# Side-chain replacements in a minibinder against ZipA

A tyrosine, set on a helix beside an isoleucine and a valine, is the landmark of this site on the cell division protein ZipA from Campylobacterales. The site also includes a glycine-rich, lysine-bearing stretch and a loop with adjacent leucine and isoleucine residues.

Target sequence: MKNKLYFMCGKMAAGKSTLSKKLAKEKDAILLSEDKILGQLYPSEIQTIEDYVTYSSRVKIMLKEHLIELLKKGNNVVLDFPANTISQREWFKEIIKESKIEHVMHYVKRSDDVCKSQLKKRNENISQDSPLIDEKTFDTITKYFQEPKEEEGFNIIYC

The starting binder, with 64 residues and three helices: MSKKVRDYLSALIVMLVMAGGQNATAARRIRETMRANGITKKQYDEVFDAAMEKHYPLDDEANR

The predicted pose of the binder on its target:
């Protein structure tokens, strides 16, 4: 069976990180997480918006070449990187085009109400502090969610 | 709160929004910053709103 690139699209709290871990195990895939990588490389260096943009861009530039090589050598790869905007999905398009390897975008499509319910349940498991990431944060972030469209050319599996 | 703390909190909020909520480091640092500086949820929401207005204006208001 041919190896593939897997990545996730979905609203906040839809279940993307859980699915990425499940897929990585099922496909015996290399799992990469942007949040984990930035935290390991830049534990104290990201102080401003400009720092975040610069270092995130640097990581993506470096990883692209290695991801293409991993895919061409027959590895399954799961990327837990943001893919909720057309701009964010361009990085994935570059990898797909240059590697010529098959891909799957897992669109974890949930209603706003389901996502909010899952967010509320997650917040209840936090034993301290008032929940910072609440319905207000969800509504704000969701304004910038760009649902993937067929003309973007991704192979979409709806979850 | 001081300007330095407010600016840092603002930046962390924007980083969290840019990542679509997929930034556990930013979320943790927001909580730590609030605890260390006695920042209330109400104060946080005010900084949140100001950060969104500054960095993420609504499309209808993007025309000048």
């Amino acid at each position: 069976m041919k190896n593939k690139l897997y990545f996730m699209c979905g609203k906040m709290a839809a279940g993307k990180s859980t699915l990425s871990k499940k897929l990585a195990k099922e496909k015996d895939a290399i799992l990469l997480s942007e949040d984990k990588i930035l935290g390991q490389l830049y534990p104290s260096e990201i102080q401003t918006i400009e720092d975040y943009v610069t270092y995130s861009s640097r990581v993506k530039i470096m990883l692209k070449e290695h991801l293409i090589e991993l895919l061409k050598k027959g590895n399954n790869v799961v990327l837990d990187f943001p893919a909720n905007t057309i701009s964010q999905r361009e990085w994935f398009k570059e990898i797909i085009k240059e590697s010529k390897i098959e891909h799957v975008m897992h669109y974890v499509k949930r209603s706003d109400d389901v996502c909010k319910s899952q967010l509320k349940k997650r917040n209840e498991n936090i034993s301290q502090d008032s929940p910072l990431i609440d319905e207000k944060t969800f509504d704000t972030i969701t304004k910038y969610f760009q649902e993937p469209k067929e003309e973007e050319g991704f192979n979409i599996i709806y979850c | 709160m001081s300007k330095k703390v407010r600016d840092y909190l603002s930046a962390l909020i924007v980083m969290l929004v840019m990542a679509g909520g997929q930034n556990a480091t930013a979320a943790r640092r927001i909580r730590e910053t609030m605890r260390a500086n006695g920042i209330t949820k109400k104060q946080y929401d005010e900084v949140f709103d100001a950060a969104m207005e500054k960095h993420y204006p609504l499309d209808d208001e993007a025309n000048r």

All structures here are computed, and every gain or loss in binding is a prediction with no laboratory measurement behind it. Each candidate is built from, and compared with, the baseline, meaning the best design so far.

## Gln22Lys

Gln22Lys gives a large predicted loss. In the binder's loop, Gln22 lies against ZipA's Lys16 and Pro82 and hydrogen-bonds to its Asp80. Lysine forms a salt bridge with Asp80 but gives up the packing, and its charge may sit poorly beside target Lys16.

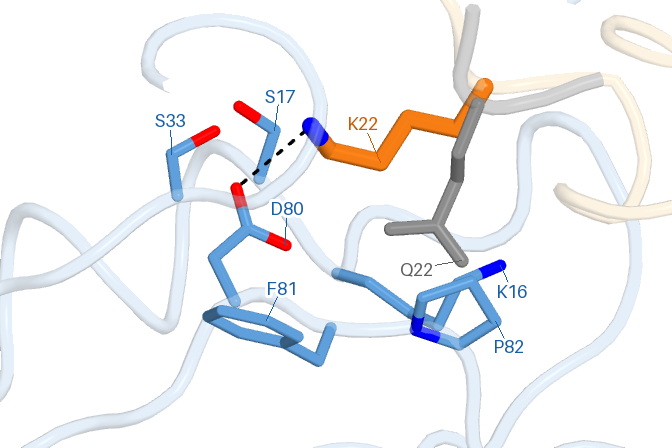
Gln22Lys, with the old side chain in gray, the new one in orange, and target residues including Lys16, Asp80 and Pro82 in blue. These views use one predicted model apiece and draw its polar contacts as dashes; the text goes by what most predictions agree on, which may be fewer bonds.

## Tyr8His + Arg31Phe + Asp45Trp

A large predicted loss follows from Tyr8His + Arg31Phe + Asp45Trp, one replacement in each helix. His8 stays against ZipA's Gln47, and Trp45 reaches its Lys136 and Thr137. Phe31, however, only grazes target Leu132, where arginine rested, and binder Met18 loses target Val53. The lost packing may matter, but no single replacement can be blamed.

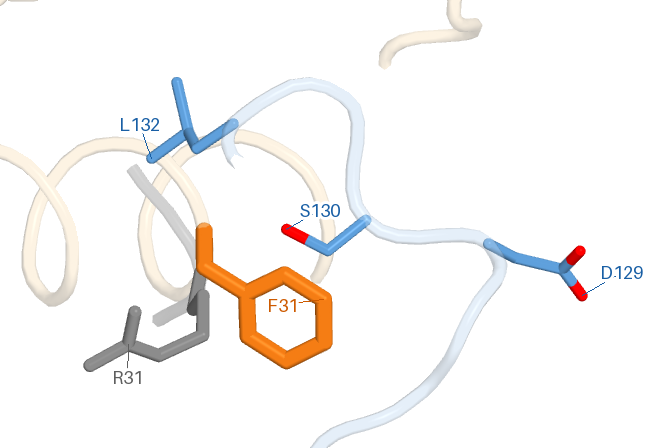
Arg31Phe beside target Asp129, Ser130 and Leu132.

## Met15Phe + Leu16Val + Asp45Ala

Met15Phe + Leu16Val + Asp45Ala produces a large predicted loss, and the binder cannot be placed reliably. In the baseline's first helix, Met15 fits against ZipA's Ile46, Thr48 and Tyr52, and Leu16 against its Ile133. Asp45 hardly meets the target. A rigid ring and a shorter, branched side chain may spoil that helix's fit.

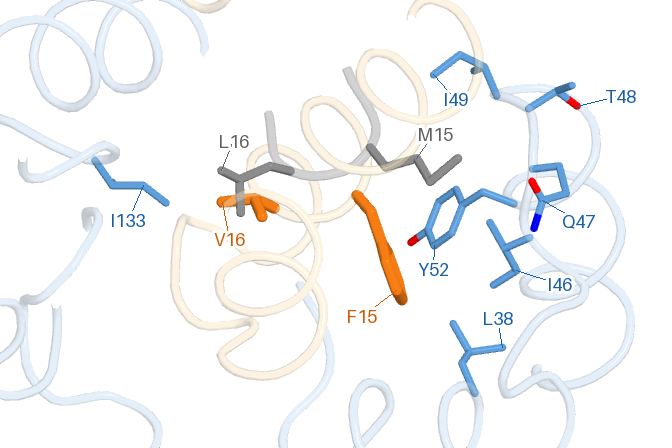
Met15Phe and Leu16Val with target Ile46, Thr48, Tyr52 and Ile133.

## Gly20Val + Gln22Ile + Ala24Tyr

For Gly20Val + Gln22Ile + Ala24Tyr, the predicted loss is large. Val20 adds packing from the binder's loop, including against ZipA's Ile141, Tyr144 and Phe145, while Tyr24 keeps a backbone hydrogen bond to its Asp35. Ile22 loses target Pro82 and the bond to Asp80. Leaving that carboxylate without its partner may outweigh the added packing.

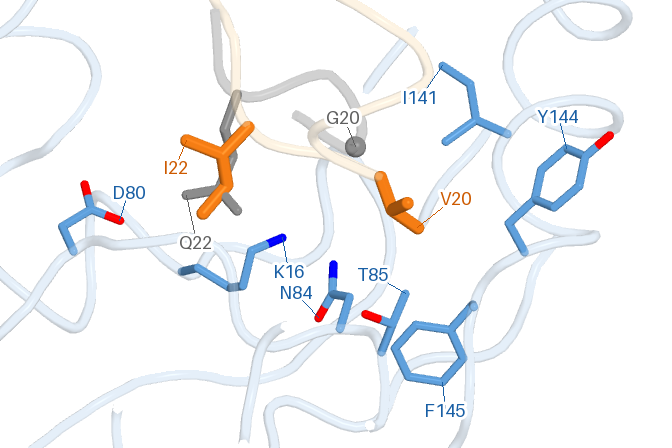
Gly20Val and Gln22Ile among target Lys16, Asp80, Ile141, Tyr144 and Phe145.

## Ile30Lys

Ile30Lys brings a predicted loss. The isoleucine, on the second helix, rests on ZipA's Leu132, whereas lysine hydrogen-bonds to its Thr137. Binder Tyr44 also loses Leu132, and binder Lys41 its salt bridge to target Asp134. One polar contact seems poor compensation for hydrophobic cover around this leucine.

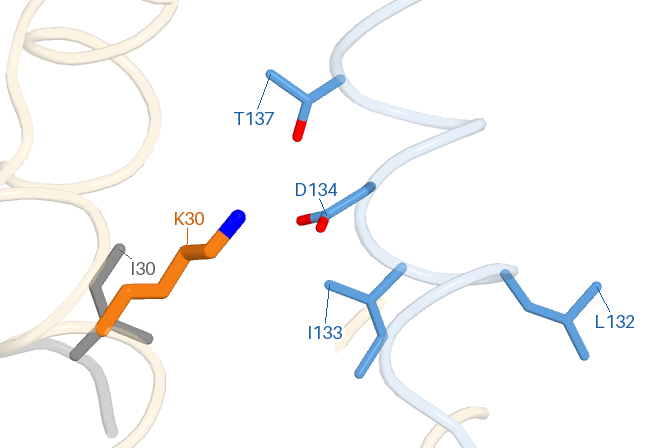
Ile30Lys near target Leu132, Asp134 and Thr137.

## Ala11Ile + Asp45Leu + Tyr56Gln

Ala11Ile + Asp45Leu + Tyr56Gln registers a predicted loss. Ile11 keeps contact with ZipA's Thr48, and Leu45 reaches its Leu132 and Lys136, but Gln56 drops the tyrosine's hold on target Tyr144. The binder shifts, and its first helix loses several contacts. Either the missing ring or the added bulk could be responsible.

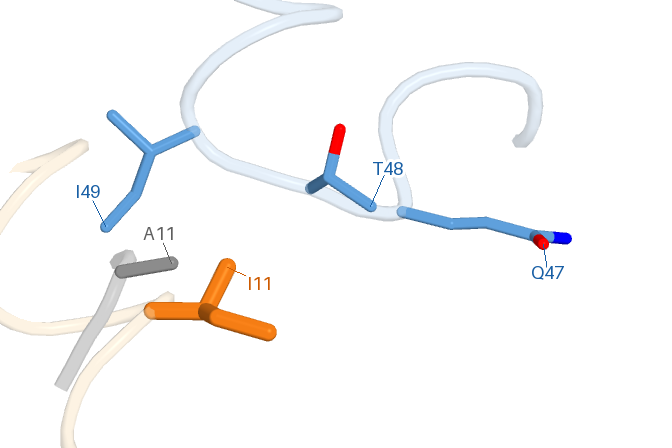
Ala11Ile against target Gln47, Thr48 and Ile49.

## Met18Gln + Gly20Asp + Glu61Ala

Met18Gln + Gly20Asp + Glu61Ala gives a large predicted gain and becomes the baseline. Met18, on the first helix, lay against ZipA's Ile49, Tyr52 and Val53. The binder now settles differently, with Gln18 against target Tyr52 and Pro82.

Where glycine made little contact, Asp20 forms salt bridges with ZipA's Lys16 and Arg122, hydrogen-bonds to its Ala13 backbone and touches its Met12. A carboxylate suits such a pocket of positive charges and backbone amides. Binder position 61 has no lasting target contact before or after. Although the aspartate's contacts are striking, this candidate cannot apportion the credit.

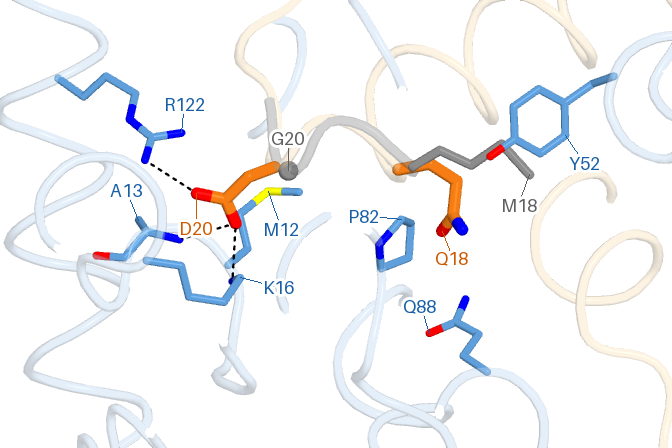
Met18Gln and Gly20Asp, with the old binder overlaid on the new pose, among target Ala13, Lys16, Tyr52, Pro82 and Arg122.

## Val14Phe

Val14Phe leads to a predicted loss. Both side chains meet ZipA's Ile49 and Tyr52 from the first helix. With the ring present, however, binder Lys54 and His55 lose their contacts with that pair, and binder Tyr8 loses a backbone hydrogen bond to target Gln47. Phenylalanine probably crowds its neighbors off the patch.

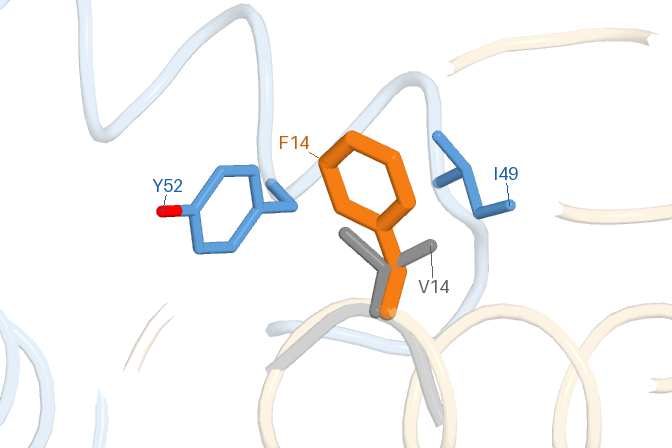
Val14Phe against target Ile49 and Tyr52.

## Asp20Glu + Gln22Ser + Phe48Tyr

With Asp20Glu + Gln22Ser + Phe48Tyr comes a large predicted loss. The longer Glu20 keeps a salt bridge to ZipA's Arg122 but loses its Lys16 and Ala13, and Ser22 trades target Arg122 for Pro82. On the third helix, Phe48 covered target Ile133, Thr137, Thr140 and Ile141, while Tyr48 meets only Lys136 as the binder shifts. The hydroxyl may be unwelcome on that largely nonpolar surface, though the loop changes could also contribute.

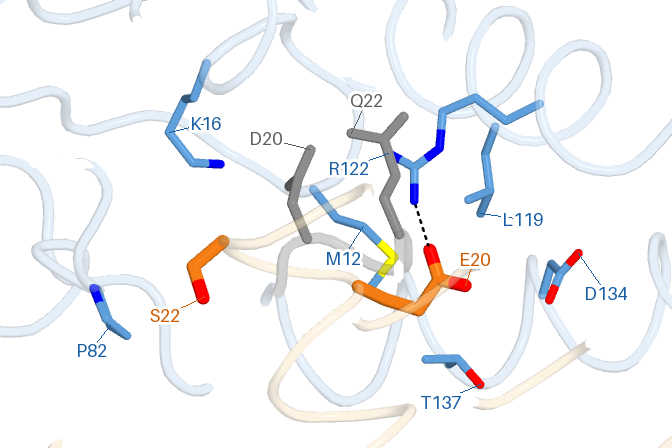
Asp20Glu and Gln22Ser near target Met12, Lys16, Pro82 and Arg122.

## Gln18Trp

Gln18Trp causes a large predicted loss and leaves no trustworthy model of the complex. Glutamine fits against ZipA's Tyr52 and Pro82, in a space that is probably too tight for an indole.

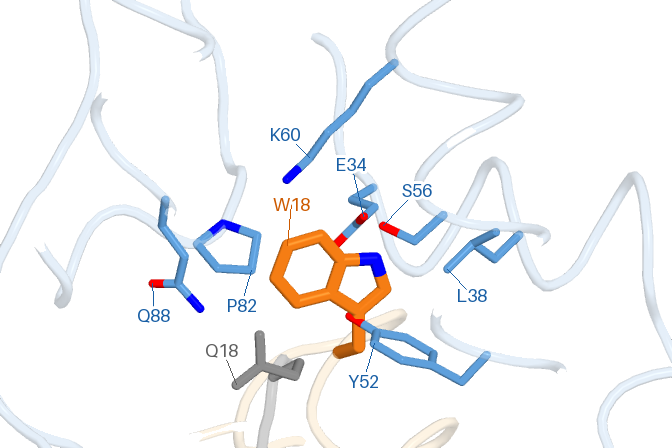
Gln18Trp, overlaid on the earlier design's pose, with target Tyr52, Pro82 and Gln88.

## His55Phe

His55Phe yields a predicted gain and is carried into the baseline. From the third helix, histidine touched only ZipA's Tyr52, whereas phenylalanine spans its Ile49, Tyr52 and Val53. Binder Asp60 also gains a hydrogen bond to target Ser87. The nonpolar ring appears to match this hydrophobic face better than the polar imidazole.

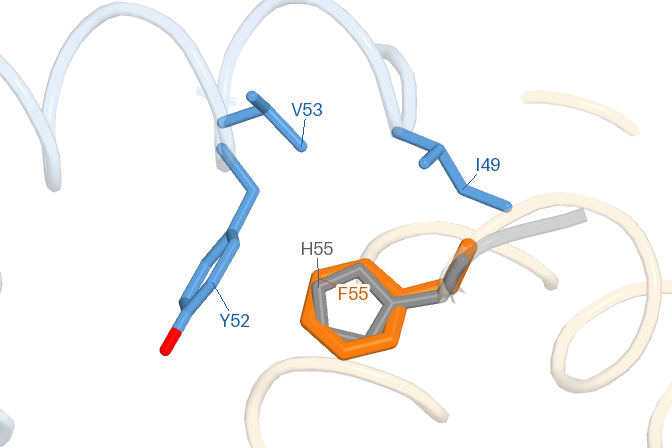
His55Phe against target Ile49, Tyr52 and Val53.

## Asp20Gly

Asp20Gly leaves predicted binding about level, so the baseline keeps aspartate. Restoring glycine removes both salt bridges, leaving only a backbone hydrogen bond to ZipA's Arg122. The bridges therefore look dispensable here, perhaps because they barely repay the cost of stripping water from the charges. This points toward Met18Gln as a source of the earlier gain, although it is never tested alone and Phe55 is now present.

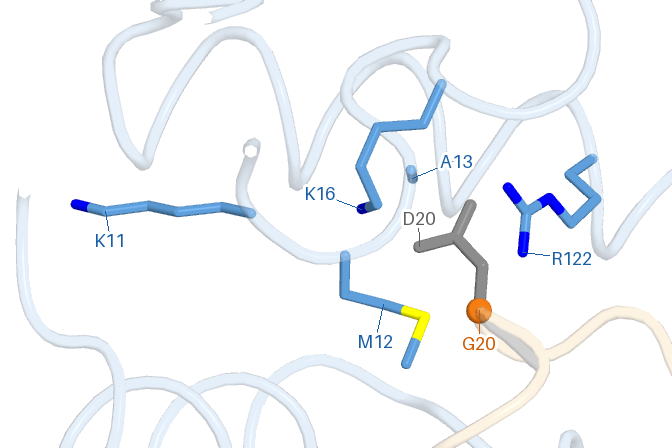
Asp20Gly beside target Met12, Ala13, Lys16 and Arg122.

## Val14Trp + Leu16Met + Asn23Lys

Val14Trp + Leu16Met + Asn23Lys results in a large predicted loss. Trp14 keeps ZipA's Tyr52 but loses its Ile49, while Met16 preserves leucine's contacts. Lys23 brings a positive charge close to target Arg122, and binder Gln18 and Asp20 both shed contacts. Crowding at position 14 and repulsion in the loop are both plausible causes.

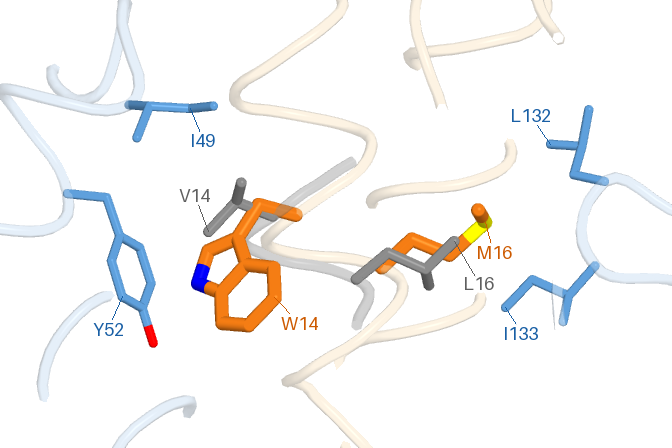
Val14Trp and Leu16Met with target Ile49, Tyr52, Leu132 and Ile133.

## Gln22Lys + Ala27Lys + Asp49Pro

Gln22Lys + Ala27Lys + Asp49Pro is predicted to be roughly neutral and is not kept. Lys22 stays against ZipA's Arg122 despite their like charges, Lys27 reaches its Leu132, and Pro49 gives up a hydrogen bond to its Thr140. Gln22Lys may be tolerated now because the baseline's glutamine no longer bonds to target Asp80, though the accompanying replacements could mask a cost.

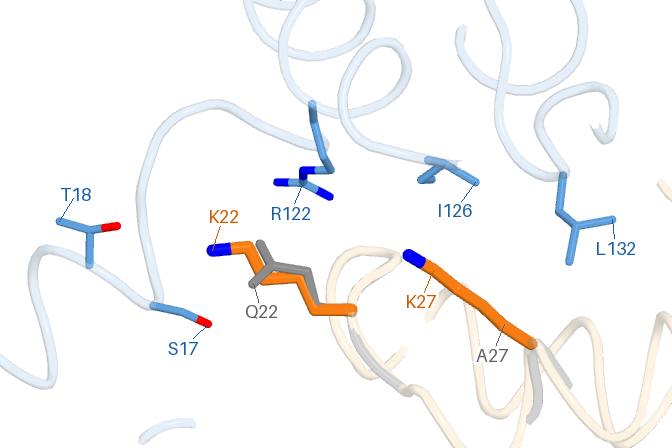
Gln22Lys and Ala27Lys near target Arg122 and Leu132.

## Leu16Trp + Ala27Met + Asp60His

The prediction hardly moves for Leu16Trp + Ala27Met + Asp60His, and the baseline stands. Trp16 keeps ZipA's Ile133 and exchanges its Leu132 for Met12 and Thr137. Met27 also reaches Ile133, while His60 touches target Ser87 without the former hydrogen bond. Contacts seem to be redistributed with no net benefit.

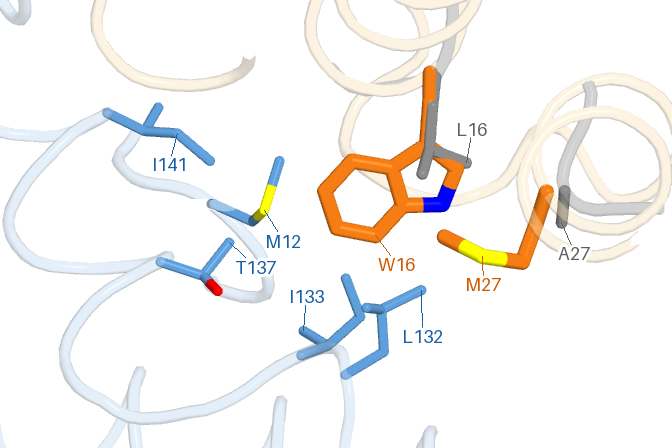
Leu16Trp and Ala27Met among target Met12, Leu132, Ile133 and Thr137.

## Ala11Ser

Ala11Ser makes no appreciable predicted difference and is set aside. Either small side chain rests on ZipA's Thr48 from the first helix, and the hydroxyl adds no hydrogen bond to the target.

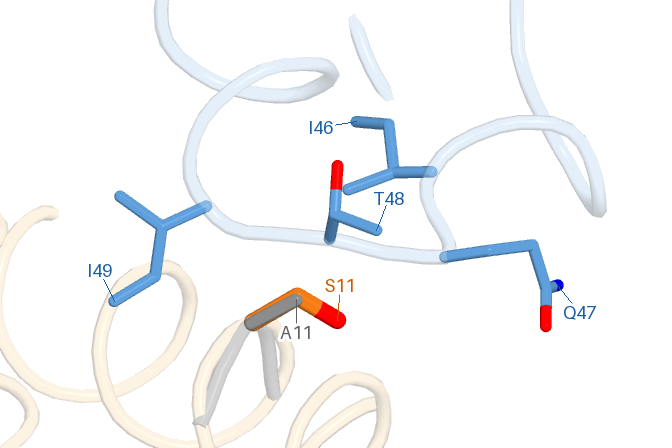
Ala11Ser beside target Gln47, Thr48 and Ile49.

## Gln18Asn + Tyr44Phe + Asp59Glu

Predicted binding holds steady with Gln18Asn + Tyr44Phe + Asp59Glu, leaving the baseline in place. Asn18 retains ZipA's Tyr52 and Pro82 and adds a hydrogen bond to that tyrosine. Phe44 still covers target Leu132 but cannot bond to its backbone, and Glu59 keeps the bond to target Gln88. These conservative replacements apparently preserve what matters.

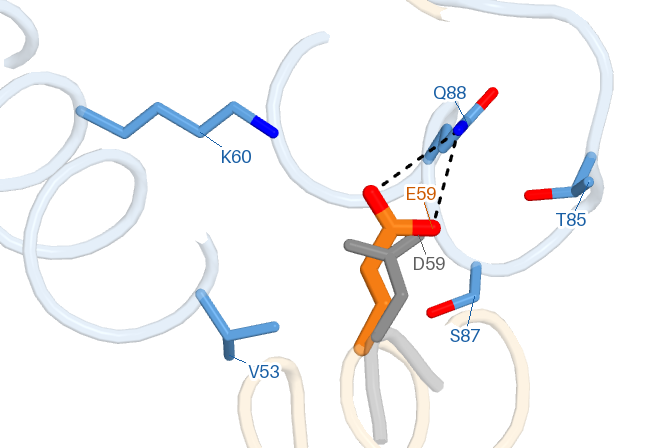
Asp59Glu near target Ser87 and Gln88.

## Gly21Asn + Glu53Trp + Ala62Ile

Gly21Asn + Glu53Trp + Ala62Ile shows no clear predicted gain or loss and is not adopted. All three positions previously just brushed ZipA. Asn21 now meets its Met12 and Ile133, Trp53 makes a backbone hydrogen bond to its Tyr144, and Ile62 lies on its Val53 and Ser57. The contacts do not explain the lack of benefit.

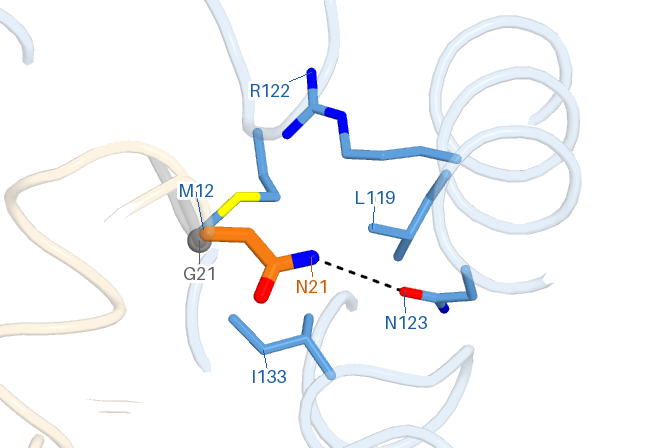
Gly21Asn among target Met12, Arg122 and Ile133.

## Asp45Ala + Asp49Pro + Asp59Asn

Asp45Ala + Asp49Pro + Asp59Asn leaves the prediction essentially unchanged, and the baseline stays. The third helix gives up a salt bridge to ZipA's Lys136 and hydrogen bonds to its Thr140 and Gln88, while binder Gln18 picks up Gln88. These polar contacts seem to add little, possibly because water competes for them.

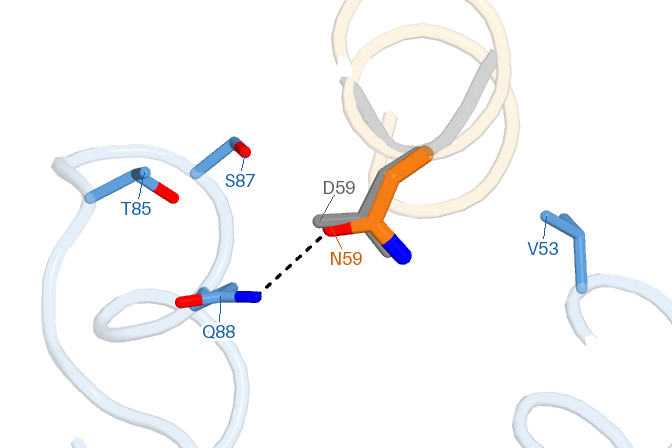
Asp59Asn beside target Val53, Ser87 and Gln88.

## Met18Gln + Gly20Asp + His55Phe + Glu61Ala

The best design overall carries these four replacements, with a large predicted gain over the start and a confidently modelled interface.

Final sequence: MSKKVRDYLSALIVMLVQADGQNATAARRIRETMRANGITKKQYDEVFDAAMEKFYPLDDAANR

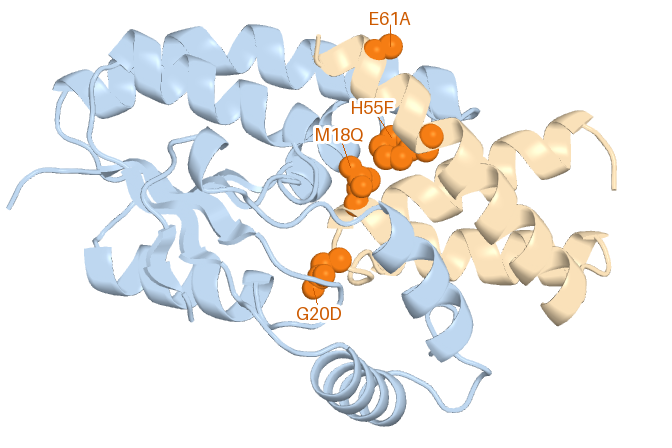
The final complex, with ZipA in pale blue, the binder in pale orange and the side chains that differ from the start as orange spheres.

## What ZipA wants from a binder

The predictions favor well-fitted hydrophobic cover on ZipA's Ile49, Tyr52 and Val53. Binder Phe55 has the clearest support, alongside a compact Val14, where both candidates with aromatic rings fare worse. At binder position 18, they favor a modest amide, glutamine or asparagine, and disfavor tryptophan.

Around target Leu132 and Ile133, the favored design supplies packing from Leu16, Ile30, an aromatic residue at 44, and Phe48. Lysine at 30 is best avoided. Binder Met15, Phe48 and Tyr56 look worth keeping, although their replacements appear only in combinations.

In the binder's loop, the predictions accept aspartate or glycine at 20, while candidates carrying valine or glutamate there show large losses alongside other replacements. Lysine in this loop calls for caution near target Lys16 and Arg122. Binder positions 45, 49, 59 and 60 appear permissive, so the predictions favor refining the fit around ZipA's Tyr52 over adding polar contacts along the third helix.